The target was the Holliday junction branch migration complex subunit RuvA, from Chloroflexota.

Target sequence: MISKISGTIYAKHIDHIEVEVGNGITLLVYMPPSNINNINEKDTLENIYTSLQLRQDSIMIFGFLELQDRLTFEKLITISGVGPRLAIAILSTMNSSEIFQAIESENSHLMTQVPGVGKRTADRMILELKGKFELPQNSILTFEGNNEVIDSLTALGYSAKEAQSAASKIPKGQNLSLEDRIRIALQNISSND

Starting minibinder: SKTNAEKLMEIFERIMKRVEEKLKKSSPEEAEEIMAEAMAIFEIFMYLFAILAERERERERQQ

Backbone model:
Amino acid sequence: MISKISGTIYAKHIDHIEVEVGNGITLLVYMPPSNINNINEKDTLENIYTSLQLRQDSIMIFGFLELQDRLTFEKLITISGVGPRLAIAILSTMNSSEIFQAIESENSHLMTQVPGVGKRTADRMILELKGKFELPQNSILTFEGNNEVIDSLTALGYSAKEAQSAASKIPKGQNLSLEDRIRIALQNISSND
Amino acid sequence: SKTNAEKLMEIFERIMKRVEEKLKKSSPEEAEEIMAEAMAIFEIFMYLFAILAERERERERQQ
Repeated sequence: MISKISGTIYAKHIDHIEVEVGNGITLLVYMPPSNINNINEKDTLENIYTSLQLRQDSIMIFGFLELQDRLTFEKLITISGVGPRLAIAILSTMNSSEIFQAIESENSHLMTQVPGVGKRTADRMILELKGKFELPQNSILTFEGNNEVIDSLTALGYSAKEAQSAASKIPKGQNLSLEDRIRIALQNISSND
Repeated sequence: SKTNAEKLMEIFERIMKRVEEKLKKSSPEEAEEIMAEAMAIFEIFMYLFAILAERERERERQQ
């Protein structure tokens, strides 16, 4: 299966992007509209996390800018009544952390704010997913701040200013693992070189 | 004075000590999650060591 792609954004639309991956191949990748709003044409993206899904008579590629969102998408579509299109709508309305909190607190009313999610679907989501978000979405190893990230980059020979700048671009409010934070910072610092 | 490799190893060792401390306080179910995350940390540090080795080789070629 194709789990990750990189390439240049050839075109963006409301619900999908077209990604040039090389050798004359351009892929149509469906994404949450909220993710697409942060992408510009001609951007080069190094990590688009993908999930291939069979839809009637076609294969569709669903893509995400963060690994956590692909994992959430794949969990959501296992639920009866939640297909890929509805899962995209959920992820466009709520980020993975908000979905996790709604499920763990059994807040079905919060989930019904998503178009196409009624009470029965929200209750099914809670029933089937509660307790299954115990893995890396909420890192169990808590490392406060980005000191370890900054120290690692300076040990590689980057300046403290470069390291701090790269670390400052790590998404806040997602409780990312240390591994993911280091990976993101490396991408941030190498893209400017 | 410490080499960059020594600095990176000290950072890794500090992190793995915190992993050990968390493991001592964990249930068996939590321990599996902690070990999975620790393995990911180990893997990213092996990648950091490879990056450092390449940067040092490149620096030597430019002398």

All structures and binding effects here were computed, and none was measured.

## Round 1: R18N and V19I

Under R18N and V19I, predicted affinity for the target went down. R18, on the binder's first helix, had formed a salt bridge with target E148, hydrogen-bonded to the backbone of T142 and rested against F143. The shorter, neutral asparagine kept none of these contacts, while I19 still met target L141 as valine had. That made position 18 the likelier culprit, though the swaps were not tested separately. The starting design remained the template.

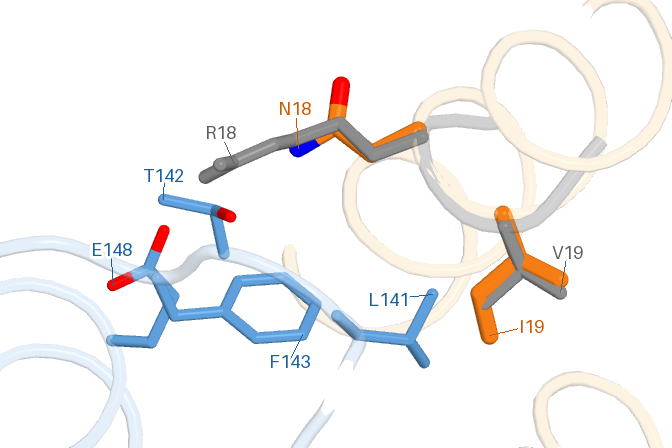
R18N and V19I near target L141, T142, F143 and E148, with old side chains in gray, new ones in orange and target residues in blue. Only one of the repeated predictions is pictured each time, with dashes for its possible hydrogen bonds; the text follows the consensus of the predictions, so the two can differ.

## Round 2: I44L and F45L

Here I44L and F45L sharply lowered predicted binding. Both positions lie on the binder's second helix, where I44 had touched target E179 and I182, and F45 had also leaned on I182. The variant could not be placed reliably on the target. Leucine is hydrophobic like both originals, so shape may have mattered here. The template was unchanged.

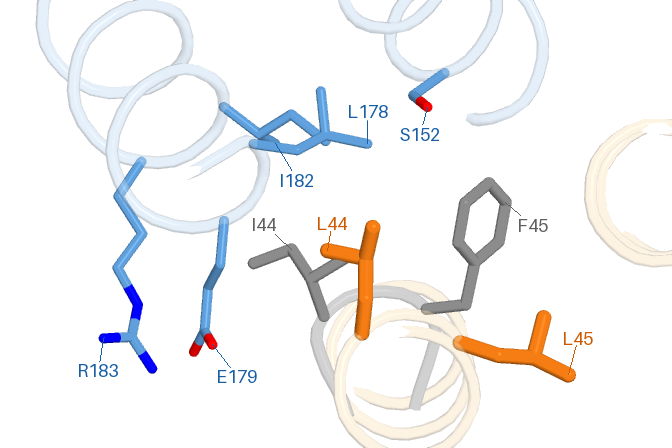
I44L and F45L beside target L178, E179, I182 and R183.

## Round 3: N4T and F45N

The N4T and F45N variant was predicted to bind far less strongly, and it was dropped. N4, near the start of the first helix, had sat against target A155. With no dependable model of the complex, the new contacts were unknown. A small polar asparagine would plausibly cover target I182 less well than the F45 ring, but N4T could also have contributed.

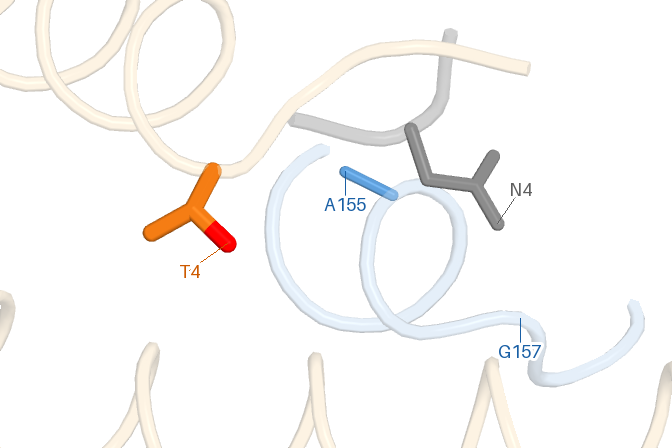
N4T near target A155 and G157, with the variant laid onto the earlier design's pose.

## Round 4: I11K and I44W

Following I11K and I44W, the modelled complex was much less stable, and the template stayed. Binder I11 had lain against target D151, so a lysine there might have offered a salt bridge, but no trustworthy arrangement emerged to show one. Tryptophan may have been too bulky for the space by target E179 and I182, or lysine may have disturbed the binder's hydrophobic face.

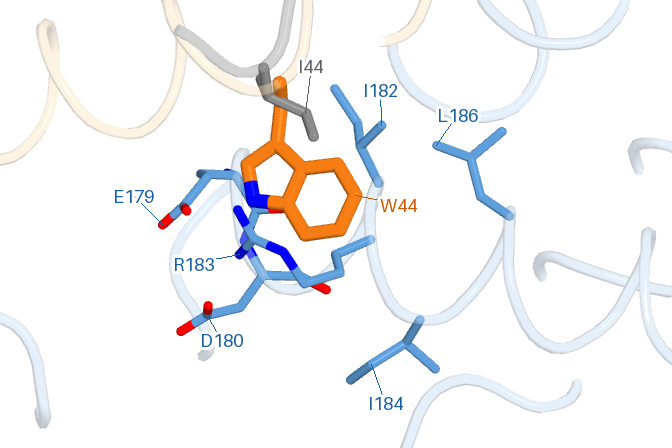
I44W near target E179, I182, R183 and L186, with the variant laid onto the earlier design's pose.

## Round 5: N4S and V19K

Under N4S and V19K, computed affinity fell steeply, so neither was kept. Serine shortened the side chain that had met target A155, and lysine put a charge where valine had touched target L141. A charge beside that leucine seems a poor match, but the binder's placement was too uncertain to confirm it.

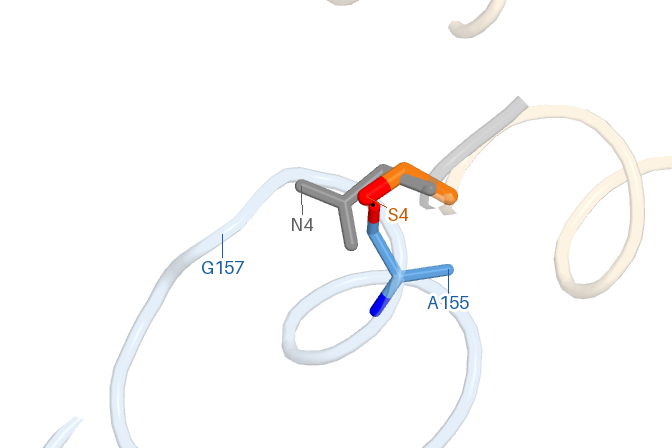
N4S beside target A155 and G157.

## Round 6: P28G and I44V

Here P28G and I44V kept predicted binding about steady. Position 28, on the binder's second helix, made no lasting target contact as either proline or glycine. V44 retained the contacts with target E179 and I182 and added R183, while binder I41 picked up target F143. Valine branches close to the backbone as isoleucine does, which may explain why it fitted. With no clear gain, the template was left alone.

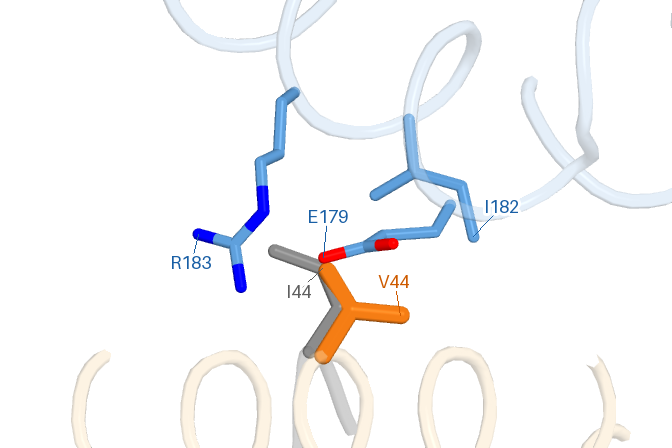
I44V beside target E179, I182 and R183.

## Round 7: K7L and E37M

The K7L and E37M variant was expected to bind much more weakly and was set aside. Binder K7 had only grazed target A155. Binder E37, however, had gripped a target loop, hydrogen-bonding to S139 and the backbone of I140 while lying against L141. Methionine cannot reproduce a carboxylate's hydrogen bonds, which may be why no convincing bound structure appeared, though K7L was not ruled out.

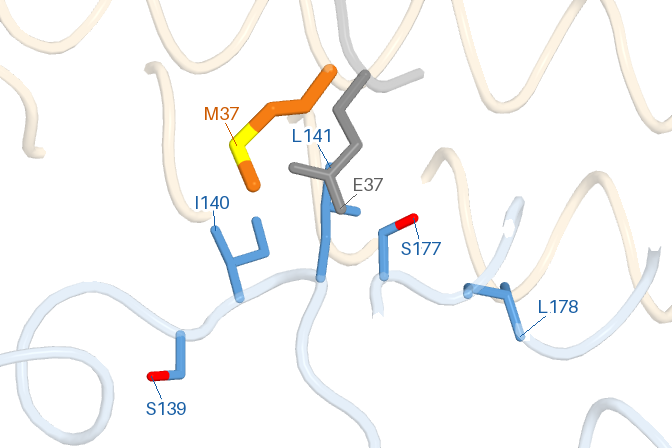
E37M near target S139, I140, L141, S177 and L178.

## Round 8: E37K and I41V

Following E37K and I41V, the predicted complex was far less stable, and the template held. Lysine reversed the charge at binder position 37 and could not accept the hydrogen bonds that glutamate had. Valine trimmed the side chain that had touched target L178. The binding geometry was again unresolved, but both substitutions at 37 were consistent with the loop favoring a hydrogen-bond acceptor.

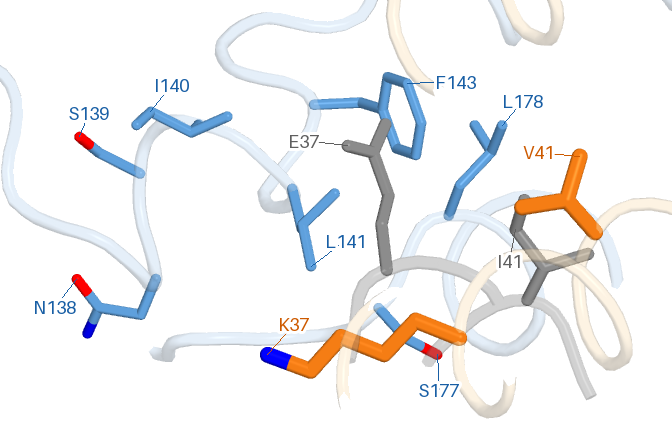
E37K and I41V near target S139, I140, L141, F143 and L178.

## Round 9: I11V and Y47E

Under I11V and Y47E, predicted affinity went up. Y47, on the binder's second helix, had rested on target L186, whereas E47 formed a salt bridge with target R183. On the first helix, V11 kept the contact with target D151, and K7 settled against A155. The new charge pair was an attractive explanation, although the smaller valine may have helped too. Both swaps entered the template.

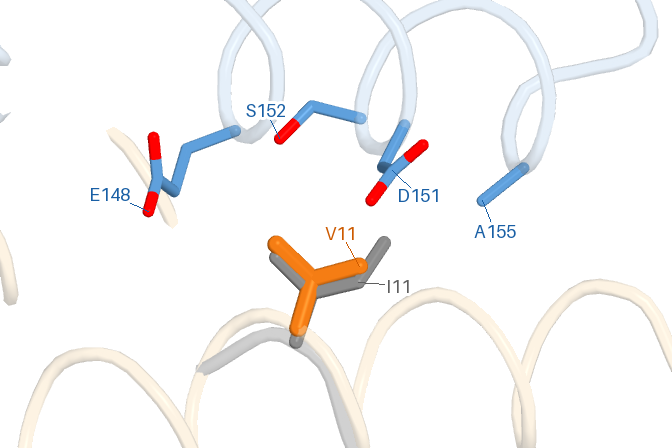
I11V beside target E148, D151, S152 and A155.

## Round 10: R18K and I34A

Here R18K and I34A raised computed binding, and both were carried forward. In the template, R18 had touched target F143 and hydrogen-bonded to the backbone of T142, but no longer paired with E148. K18 stayed against F143 and restored that salt bridge, giving up the hydrogen bond. Unlike asparagine, lysine preserved a long, positively charged side chain.

Binder I34 had lain against target I140, while A34 only brushed I140 and L141. Nearby, binder V19 and K22 gained contacts with F143, and K22 bonded to the T142 backbone, though L8 lost target S152. The smaller alanine may have let the loop settle differently.

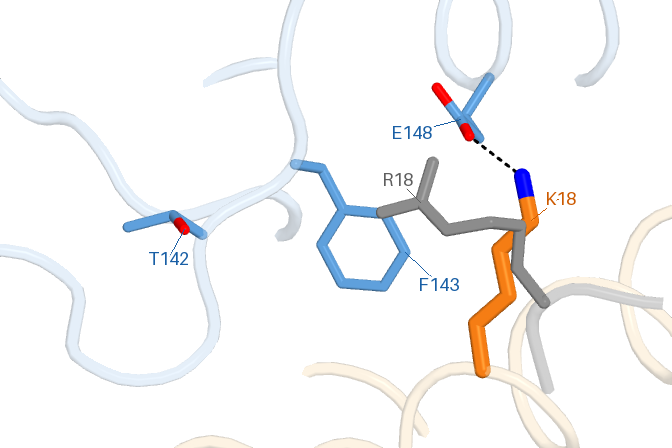
R18K beside target T142, F143 and E148.

## Round 11: I15V and K22L

The I15V and K22L variant was predicted to bind more strongly and became the template. On the first helix, V15 kept the isoleucine's contacts with target F143, E148 and L178. L22 stayed on target L141 but gave up the lysine's contacts with F143 and the T142 backbone, and binder K18 lost its salt bridge. Leucine may be a better neighbor for hydrophobic L141, but the contacts alone did not explain the gain.

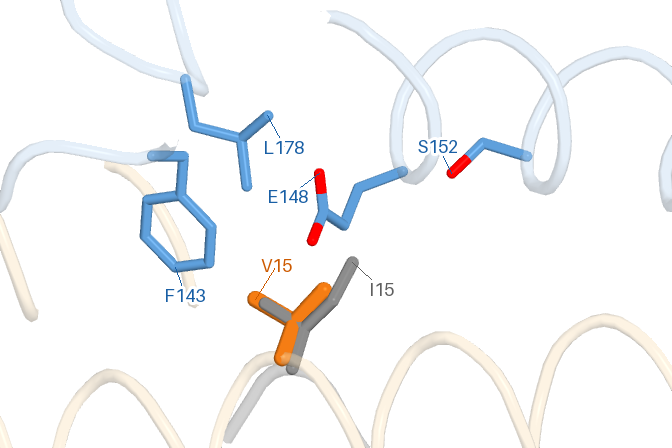
I15V beside target F143, E148, S152 and L178.

## Round 12: L22W and I44A

Following L22W and I44A, the modelled complex was much less stable, so the template was retained. W22 spread over target S139, I140 and L141, where leucine had met only L141. Binder K18 and L8 gained contacts, but V19, L23 and E30 lost theirs with target F143, L141 and I140, respectively. A44 kept target E179 but no longer reached I182 or R183. The tryptophan may have displaced its neighbors from the loop, and the alanine may have left a gap.

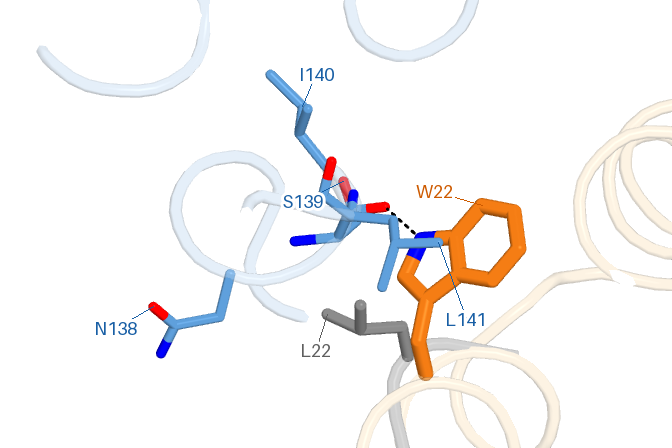
L22W near target N138, S139, I140 and L141, with the old binder laid onto the new pose.

## Round 13: N4I and L48T

Under N4I and L48T, predicted affinity dropped sharply, and both were discarded. L48, on the binder's second helix, had covered target I182 and L186, a hydrophobic patch that the shorter, more polar threonine probably suited poorly. No reliable complex was obtained, so the effect of isoleucine beside target A155 was unclear. Every swap at N4 had come with another potentially disruptive change.

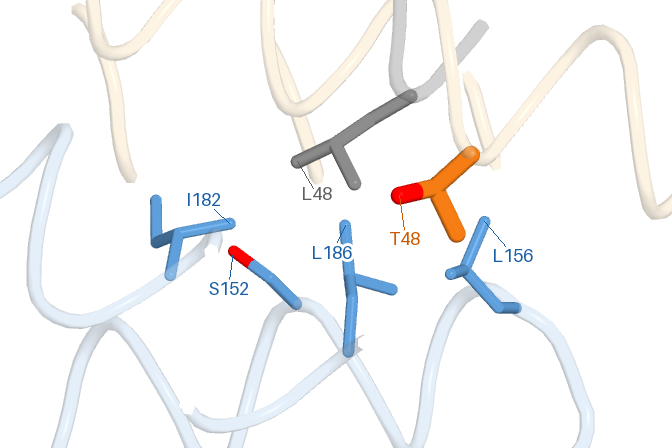
L48T near target S152, L156, I182 and L186, with the variant laid onto the earlier design's pose.

## Round 14: A38M and F45S

Here A38M and F45S greatly lowered predicted binding, leaving the template in place. Binder A38 had just skimmed target L141 and F45 had touched I182, but neither replacement held a consistent target contact. Binder V19, L23 and E30 lost their hold on the target loop, despite new contacts from L8, V11 and L22. As with leucine and asparagine at 45, removing the large ring may have weakened the hydrophobic packing.

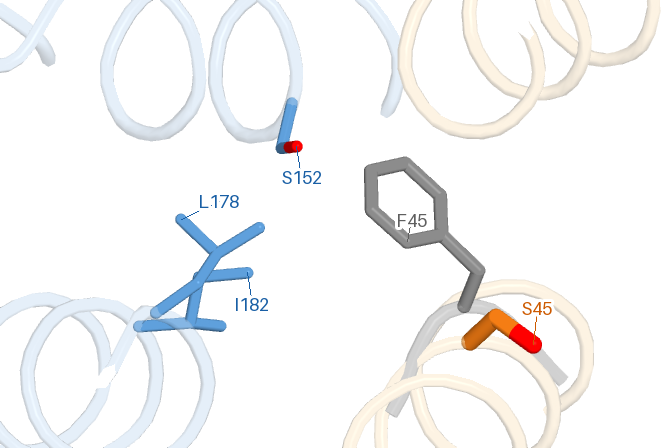
F45S near target S152, L178 and I182.

## Round 15: K7H and A38F

The K7H and A38F variant was expected to bind less strongly and was not adopted. H7 kept the lysine's contact with target A155 and added T154. F38, despite its size, made only the faint contact with target L141 that alanine had. These contacts did not account for the decline.

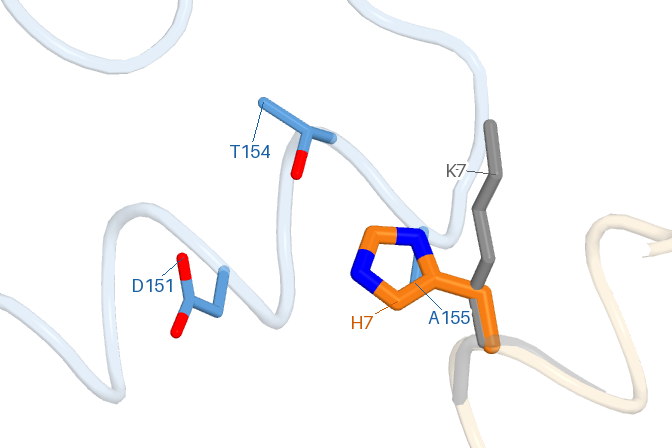
K7H beside target D151, T154 and A155.

## What the predictions favor

The best design was the template from round 11, carrying I11V, I15V, R18K, K22L, I34A and Y47E. It was predicted to bind far better than the start, with a confidently modelled interface.

Final minibinder: SKTNAEKLMEVFERVMKKVEELLKKSSPEEAEEAMAEAMAIFEIFMELFAILAERERERERQQ

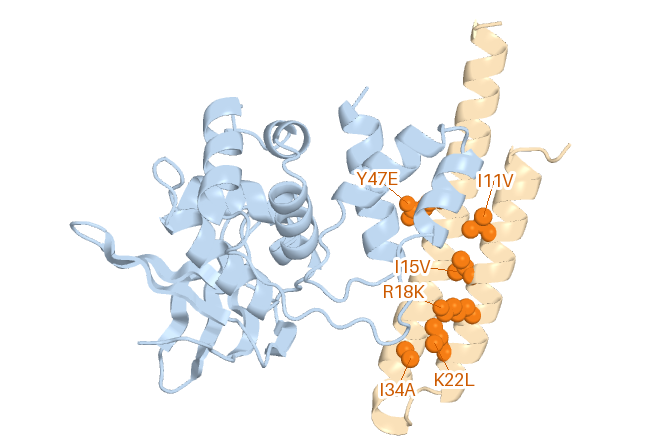
The whole final complex, with the target in pale blue, the binder in pale orange and side chains that differ from the start as orange spheres.

The predictions favor a hydrophobic center, with binder I41, I44, F45, L48, I51 and L52 covering target L156, L178, I182 and L186. Position 44 appears to suit isoleucine or valine, and 45 its aromatic ring. Along the first helix, they favor compact valines at 11 and 15, and nonpolar residues at 19, 22 and 23 against target L141 and F143.

Around that center, they favor matched polar partners: binder E37 for the target's S139 to L141 loop, R14 for target D151, E47 for target R183, and R55 for target Y158 and the L156 backbone. Position 18 seems to prefer a long, positive side chain near target F143.

Because swaps came in pairs, the warnings are inferences. The predictions argue against replacing binder E37 or F45, putting polar residues at 19 or 48, shrinking 44 to alanine, or adding large side chains at 22, 38 or 44.